# A nanobody against a putative pterin-4-alpha-carbinolamine dehydratase

A glutamate on one of the target's helices meets all three binding loops of the starting nanobody, through a hydrogen bond, a salt bridge and side-chain packing. It belongs to a largely helical site on a putative pterin-4-alpha-carbinolamine dehydratase from Pseudomonadota. Every structure and effect described here is computed, and none comes from a binding measurement.

Target sequence: MSPVLAGADRAAALASLSGWVERDDGSSLFREFVFRDFAEAFAFMTQVALAAERLEHHPDWTNRWNRVEITLSTHESGGLTERDIALAHEIDRAAL

Starting nanobody: EVQLVESGGGLVQAGGSLRLSCVASGITFGDGLMAWYRQPPGNERDWVATIFRGVPAYADSVKGRFTVSRDNAKNTLYLQMNSLEPEDTATYYCWDARNGIWGQGTLVTVSS

The predicted pose of the binder on its target:
């Protein structure tokens, strides 16, 4: 079980991200992505699914046509962990 | 005692290269998240690169020029810095997120 990021370590980890919004009193990260059409949104989700499997950490997400809303959290730990940060990076890469 | 020690910093001319090392003692690296940060003179500490389970991520300002890697057999994290620019001048710090520890830093000065 990955330790919860706290204090200066949490701040350092979050400084590596842009475009992600903290939610749930800082225990989750949220970002919305908008694509040209459904096919692009689904292709993006497919790339994220591959990354999530490699990292053994999975997003909570919804897709409505060309929009994908993604929430990252580590429920079993009760806060953000290194897994949330690593997956956020992979998601951002897939959206390029 | 658990610590991270950075090395490989120094004075280099713009366009040059340096390889930084971060060696752990008192712990063995796993596949957890590790990162490089840098603190330019008079500024806050900025993220440079992260590696988690062999997968790297980079700040936009260093993408394509810097490469992070980890050698668990040598208990060492590396940062290969190519095409250095004066704006890369900073003290570079190694961070192990899982253990919550930072190195003391190694100074890189890039002259024009």
């Amino acid at each position: 079980m990955s330790p919860v990021l706290a204090g200066a370590d949490r701040a350092a980890a979050l400084a590596s991200l842009s475009g992600w919004v903290e939610r749930d009193d800082g225990s989750s990260l949220f970002r919305e992505f908008v694509f040209r059409d459904f096919a692009e949104a689904f292709a993006f989700m497919t790339q994220v699914a591959l990354a999530a499997e490699r990292l053994e950490h999975h997003p909570d997400w919804t897709n409505r046509w060309n929009r994908v809303e993604i929430t990252l959290s580590t429920h079993e730990s009760g806060g953000l962990t290194e897994r949330d940060i690593a997956l956020a990076h992979e998601i951002d890469r897939a959206a390029l | 005692e658990v610590q991270l020690v950075e090395s490989g910093g120094g004075l280099v001319q713009a366009g040059g290269s340096l390889r930084l090392s971060c060696v752990a003692s008192g712990i063995t690296f796993g596949d957890g998240l590790m990162a490089w940060y840098r603190q330019p003179p008079g500024n806050e500490r900025d993220w440079v690169a992260t590696i988690f389970r062999g997968v790297p991520a980079y700040a936009d300002s260093v993408k394509g020029r810097f490469t992070v890697s980890r050698d668990n057999a040598k208990n060492t994290l590396y940062l290969q810095m190519n095409s250095l620019e004066p704006e890369d001048t900073a003290t570079y710090y190694c961070w192990d997120a899982r253990n919550g520890i930072w190195g003391q830093g190694t100074l890189v000065t890039v002259s024009s």

Residues are numbered sequentially along each chain, without an antibody numbering scheme. The glutamate is the target's Glu82, contacted by the binder's Leu33 (CDR1), Phe52 (CDR2) and Arg98 (CDR3). Each candidate is made from, and compared with, the current lead, which is initially the starting nanobody.

## Gly100Asn

Gly100Asn is predicted to impair binding severely. The original CDR3 glycine only grazes the target's Asp9. An amide could in principle donate a hydrogen bond to that carboxylate, but the candidate yields no reliable pose, and the contacts do not explain why. Gly100 stays.

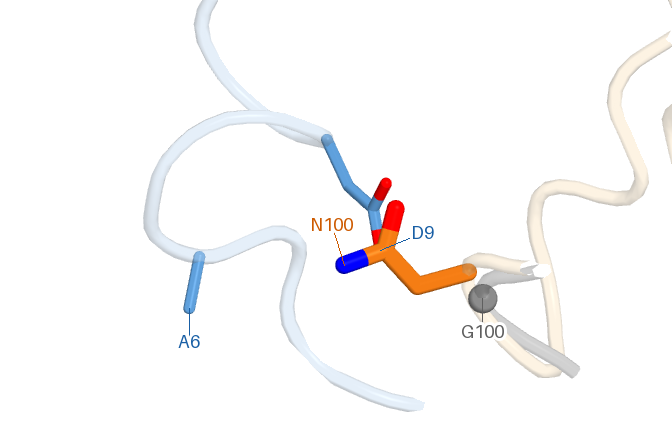
Gly100Asn is overlaid on the earlier pose near the target's Ala6 and Asp9, with the old side chain gray, the new one orange and target residues blue. The close-ups each come from a single predicted structure, whose polar contacts are dashed; some don't hold up in repeat predictions, and the text doesn't count them.

## Gly100Ser

With Gly100Ser, predicted affinity increases. The serine turns a marginal contact with the target's Asp9 into a hydrogen bond, while the binder's framework Trp102 loses its own bond to that residue. A hydroxyl is a suitable donor for a carboxylate, although this exchange of partners does not fully account for the gain. The candidate becomes the current lead.

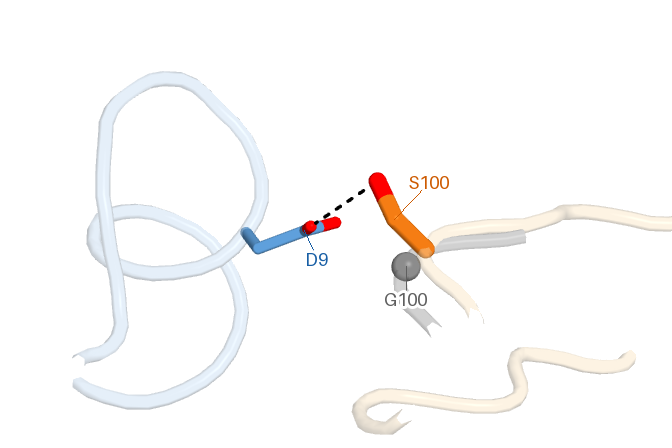
Gly100Ser is shown with the target's Asp9.

## Phe29Leu + Phe52Tyr

The modelled interface improves with Phe29Leu + Phe52Tyr. Position 29, in CDR1, makes no persistent target contact with either side chain. In CDR2, tyrosine preserves the phenylalanine's packing against the target's Leu55, Glu82 and Ala86 but gives up Arg83, and the binder's neighbouring Arg53 gains packing against the target's Glu56.

A ring with a polar tip plausibly suits this mixture of nonpolar and charged residues. Neither mutation is tested alone, however, so neither can take the credit. Both are carried forward.

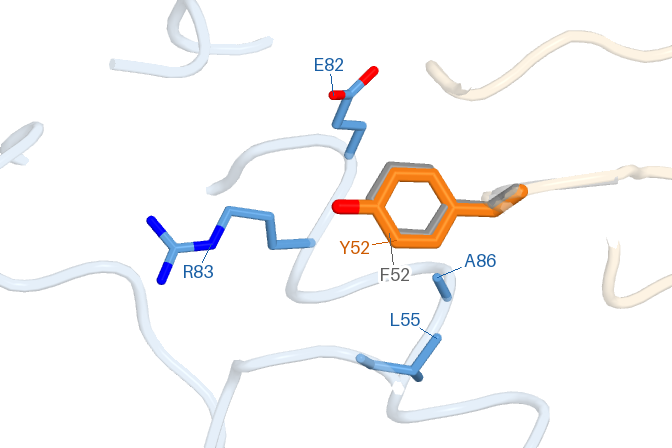
Phe52Tyr is shown with the target's Leu55, Glu82, Arg83 and Ala86.

## Ala57Trp

Predicted binding is stronger with Ala57Trp. The CDR2 alanine packs only against the target's His89, whereas tryptophan spans Ala86, His89 and Glu90 and hydrogen-bonds to Glu90. The indole probably helps by covering successive turns of the helix while offering its NH to an acceptor. Trp57 joins the current lead.

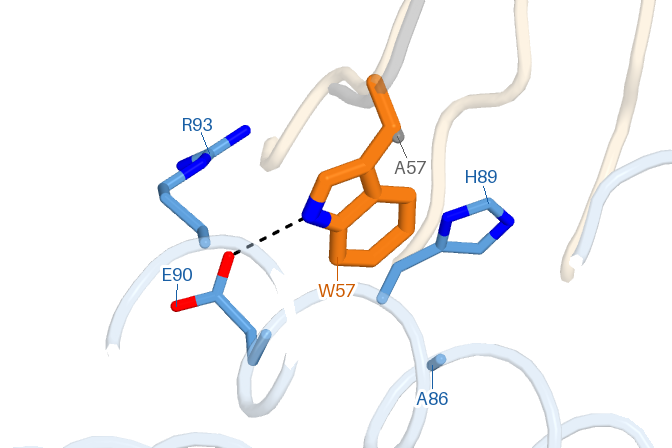
Ala57Trp is shown with the target's Ala86, His89, Glu90 and Arg93.

## Tyr52His + Trp57Leu

Predicted affinity decreases sharply with Tyr52His + Trp57Leu, and the binder's placement becomes uncertain. In the current lead, these CDR2 rings together cover the target from Leu55 and Glu82 to Glu90. Histidine is smaller and more polar than tyrosine, and leucine has no side-chain donor for Glu90. Either mutation or both could be responsible, and neither is kept.

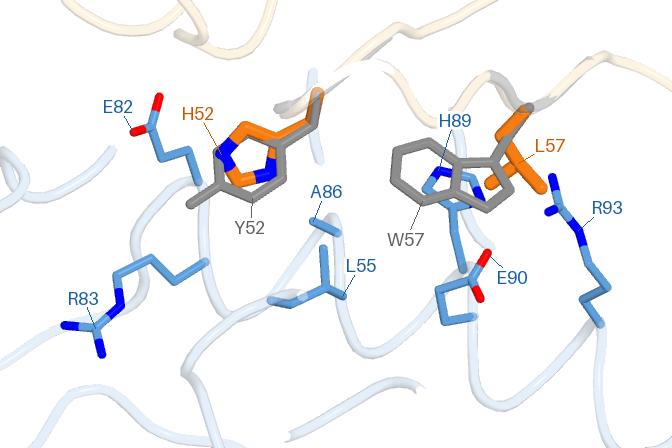
Tyr52His + Trp57Leu is overlaid on the earlier pose near the target's Leu55, Glu82, Ala86, His89 and Glu90.

## Tyr52Ile

The Tyr52Ile candidate is predicted to bind far worse, with no dependable pose. Isoleucine is hydrophobic, but its short, branched shape may be unable to cover the target's Leu55, Glu82 and Ala86 as a flat ring does. Since phenylalanine also packs here, the missing ring is a likelier cause than the missing hydroxyl. Tyr52 remains.

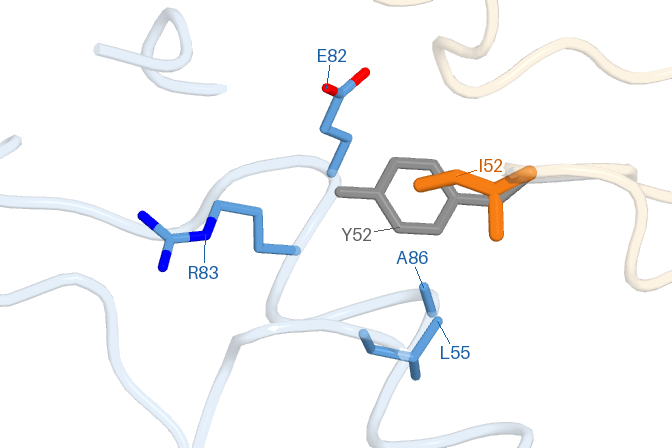
Tyr52Ile is overlaid on the earlier pose near the target's Leu55, Glu82, Arg83 and Ala86.

## Gly32Pro + Trp57Phe

The modelled interface deteriorates greatly with Gly32Pro + Trp57Phe, leaving no trustworthy pose. The CDR1 glycine only brushes the target's Glu82, but proline could constrain the loop beside the binder's Leu33, whose backbone hydrogen-bonds to that glutamate. Phenylalanine keeps an aromatic face at position 57 but cannot reproduce the bond to the target's Glu90. The effects cannot be separated, and both mutations are dropped.

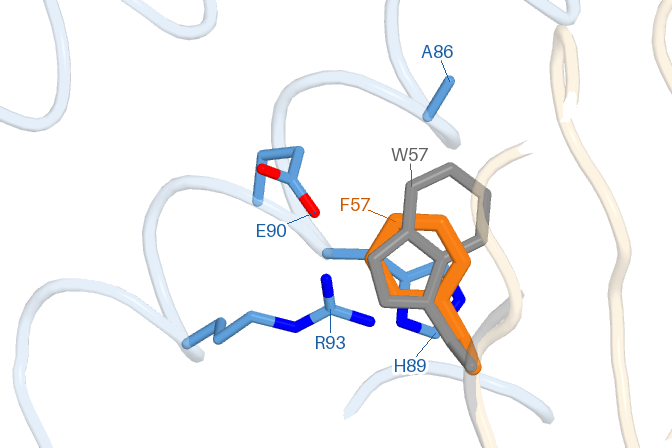
Trp57Phe is overlaid on the earlier pose near the target's Ala86, His89, Glu90 and Arg93.

## Leu33Asn

Leu33Asn makes predicted binding much weaker, and the model no longer places the binder with confidence. Besides its backbone hydrogen bond, this CDR1 leucine packs against the target's Glu82 and Ile85. Asparagine has a similar branched outline but ends in a polar amide, probably a poor partner for isoleucine. The current lead keeps Leu33.

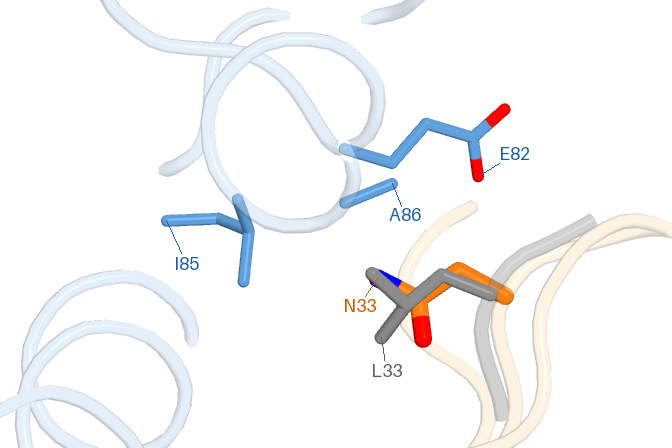
Leu33Asn is overlaid on the earlier pose near the target's Glu82, Ile85 and Ala86.

## Ala97Leu

Predicted affinity is essentially unchanged by Ala97Leu. The CDR3 alanine makes slight contact with the target's Leu5, while leucine packs against Leu5, Asp9 and Glu82. Next door, the binder's Arg98 trades packing on the target's Pro3 for packing on Glu82. That rearrangement, or nonpolar bulk beside carboxylates, may offset the added contact. Ala97 is retained.

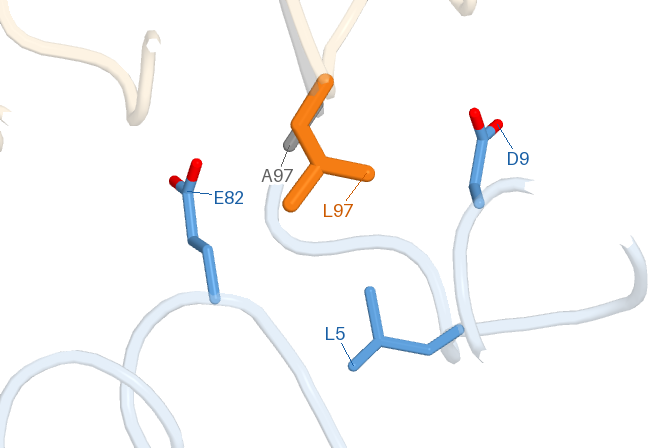
Ala97Leu is shown with the target's Leu5, Asp9 and Glu82.

## Tyr52Arg + Ser100Tyr

Tyr52Arg + Ser100Tyr is predicted to impair binding heavily, and no credible pose emerges. The first mutation replaces the CDR2 ring on the target's Leu55, Glu82 and Ala86 with a flexible cation, which might attract Glu82 but repel nearby Arg83. The second puts a bulky ring in CDR3 where serine bonds to the target's Asp9. Their shares of the loss are unknown, and neither is adopted.

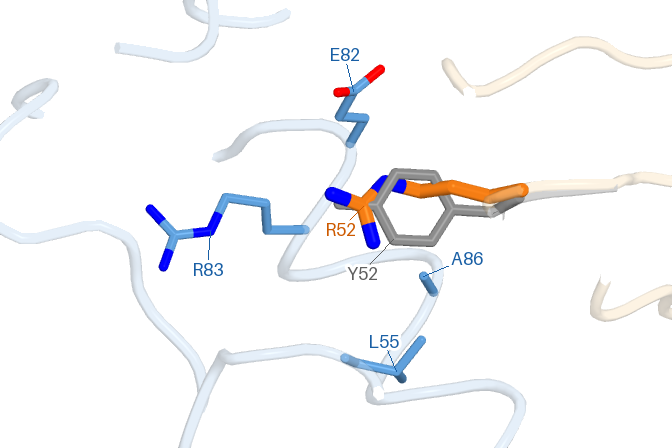
Tyr52Arg is overlaid on the earlier pose near the target's Leu55, Glu82, Arg83 and Ala86.

## Trp57Lys

With Trp57Lys, predicted affinity decreases steeply and the pose is unresolved. Lysine might pair with the target's Glu90, but it lacks the indole's broad face for Ala86 and His89. Lost packing is probably only part of the cause, because earlier designs dock with alanine here. A positive charge near the target's His89 and Arg93 may itself be unfavorable. Trp57 stays.

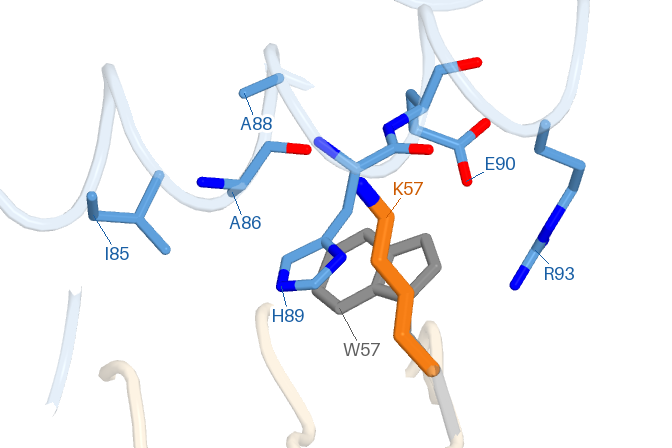
Trp57Lys is overlaid on the earlier pose near the target's Ala86, His89, Glu90 and Arg93.

## Pro56Thr

Pro56Thr leaves predicted binding about the same. This CDR2 position hydrogen-bonds to the target's Arg93 through its backbone, and the bond persists with threonine. The rigid proline ring therefore seems unnecessary for it. The current lead is unchanged.

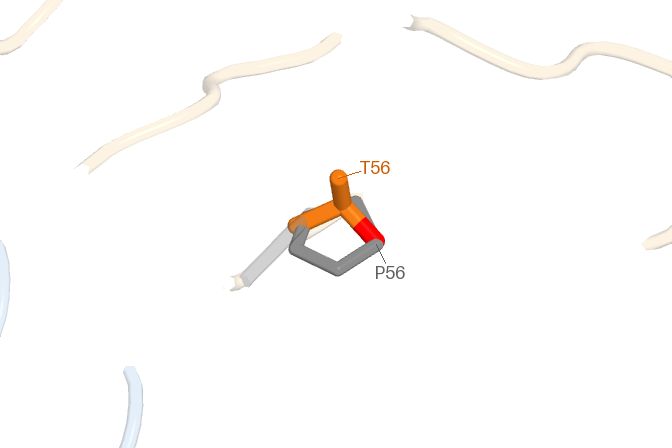
Pro56Thr is shown with no target residue close enough to be drawn.

## Trp95Lys

The Trp95Lys candidate is predicted to bind much worse and lacks a convincing pose. The CDR3 tryptophan lies against the target's Asp9, Ala12 and Ala13 and hydrogen-bonds to Asp9. Lysine could complement the aspartate's charge, but a narrow, flexible chain probably covers the flat alanine patch poorly. Trp95 is kept.

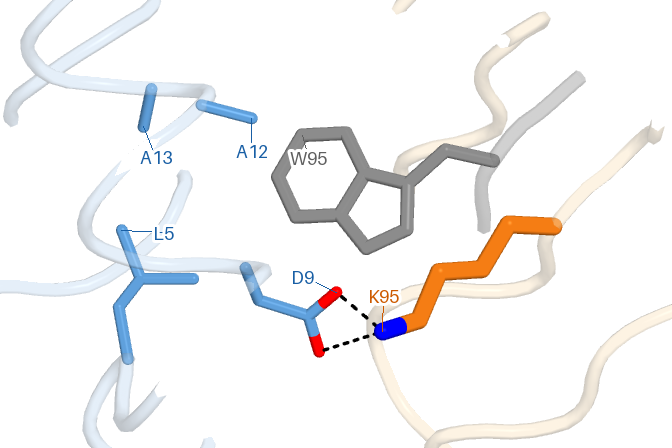
Trp95Lys is shown with the target's Leu5, Asp9, Ala12 and Ala13.

## Ser100Lys

Ser100Lys has little effect on predicted affinity. The hydrogen bond to the target's Asp9 disappears, and the CDR3 lysine only skims Pro3, Val4 and Asp9. Loose electrostatic attraction might compensate. Evidently the serine's bond is replaceable in the model, and size alone cannot explain the earlier result with asparagine. Ser100 remains in the current lead.

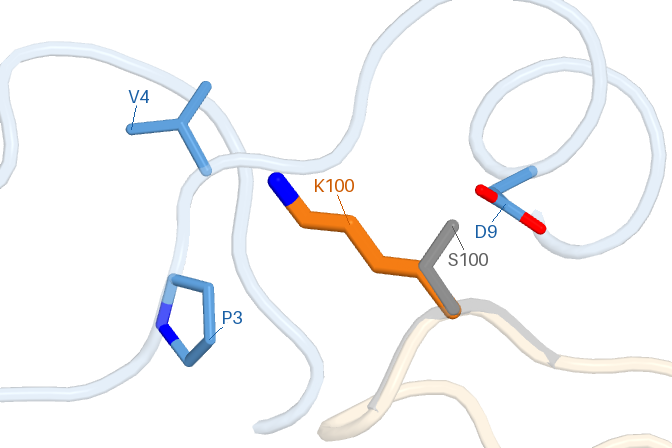
Ser100Lys is shown with the target's Pro3, Val4 and Asp9.

## Tyr52Gly

The modelled interface deteriorates drastically with Tyr52Gly, and the docking becomes unreliable. Glycine removes the whole side chain that packs on the target's Leu55, Glu82 and Ala86, and may also loosen CDR2. Together with the isoleucine result, this suggests that the patch needs a broad ring. The mutation is discarded.

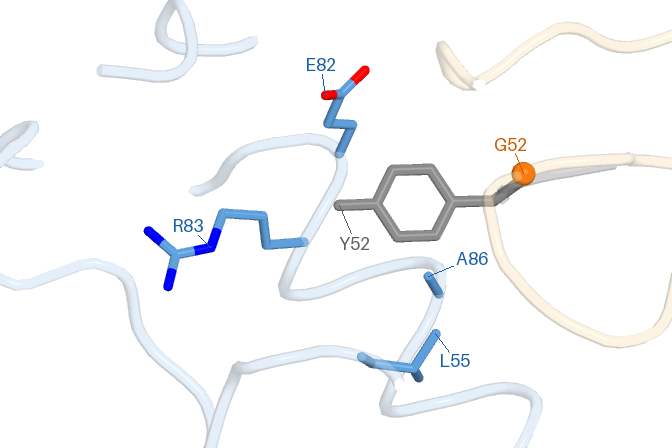
Tyr52Gly is overlaid on the earlier pose near the target's Leu55, Glu82, Arg83 and Ala86.

## Pro56Arg

Predicted binding holds steady with Pro56Arg. The backbone hydrogen bond to the target's Arg93 survives, and the new side chain adds no contact. It probably points toward solvent, which would explain why proline, threonine and arginine perform alike. Pro56 stays.

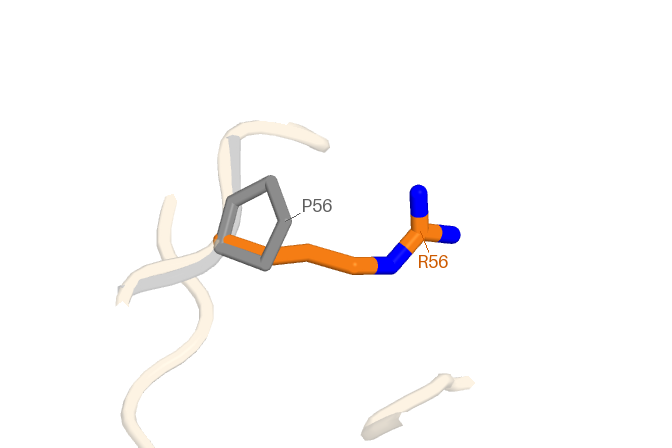
Pro56Arg is shown with no target residue close enough to be drawn.

## Leu33Ser

Predicted binding is far weaker with Leu33Ser, which gives no well-defined pose. Serine has the backbone atoms needed for the bond to the target's Glu82, but little surface to pack against Glu82 and Ile85. As with asparagine, the likely problem is the loss of a nonpolar side chain. Leu33 is retained.

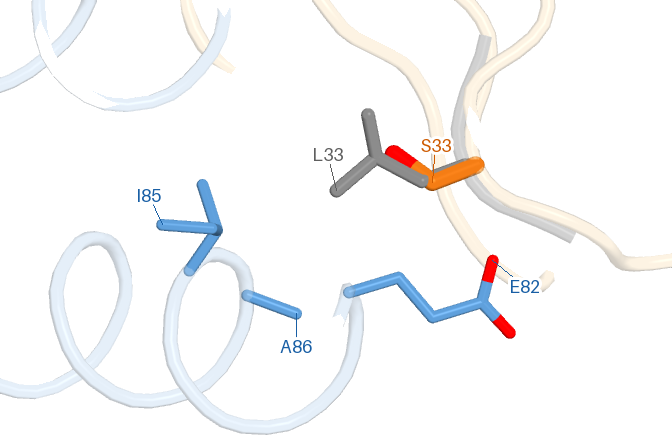
Leu33Ser is overlaid on the earlier pose near the target's Glu82, Ile85 and Ala86.

## The resulting design

The best design carries Phe29Leu + Phe52Tyr + Ala57Trp + Gly100Ser. It has a confidently modelled interface and is predicted to bind far better than the starting nanobody.

Final sequence: EVQLVESGGGLVQAGGSLRLSCVASGITLGDGLMAWYRQPPGNERDWVATIYRGVPWYADSVKGRFTVSRDNAKNTLYLQMNSLEPEDTATYYCWDARNSIWGQGTLVTVSS

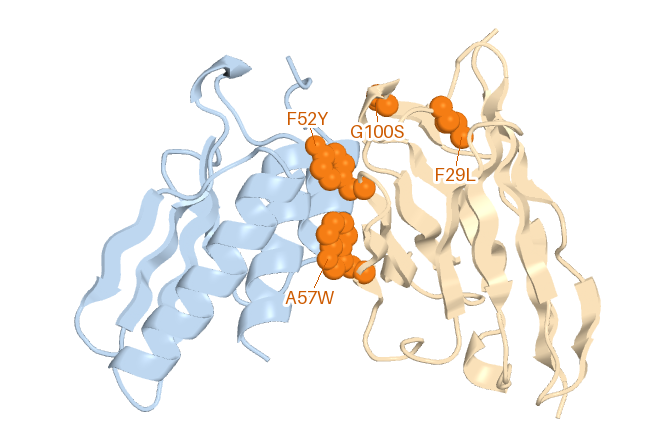
The final complex is shown with the target pale blue, the binder pale orange and the side chains that differ from the start as orange spheres.

## What the target asks of a binder

The predictions favor broad side chains laid against the target's helices. Binder position 52 suits tyrosine or phenylalanine over Leu55, Glu82 and Ala86, and position 33 suits a nonpolar leucine against Ile85. Tryptophan is favored at position 57, over Ala86, His89 and Glu90, and at position 95, over Asp9, Ala12 and Ala13. Each tryptophan combines packing with a hydrogen bond to an acidic residue.

Around these, the binder's Arg53 and Arg98 form salt bridges with the target's Glu56 and Glu82. Its framework Tyr37 and Trp102 meet the target's Ala12, and its Trp47 rests on Ser16 and His89, although none of these binder residues is tested by mutation. Serine is favored over glycine at binder position 100, with lysine about as good. Position 56 accepts varied side chains, and leucine at 97 brings no predicted gain.

The predictions argue against polar replacements for Leu33, isoleucine or glycine at 52, asparagine at 100, and lysine in place of Trp57 or Trp95. Even beside a target carboxylate, a positive charge appears to be a poor substitute for a well-fitted ring.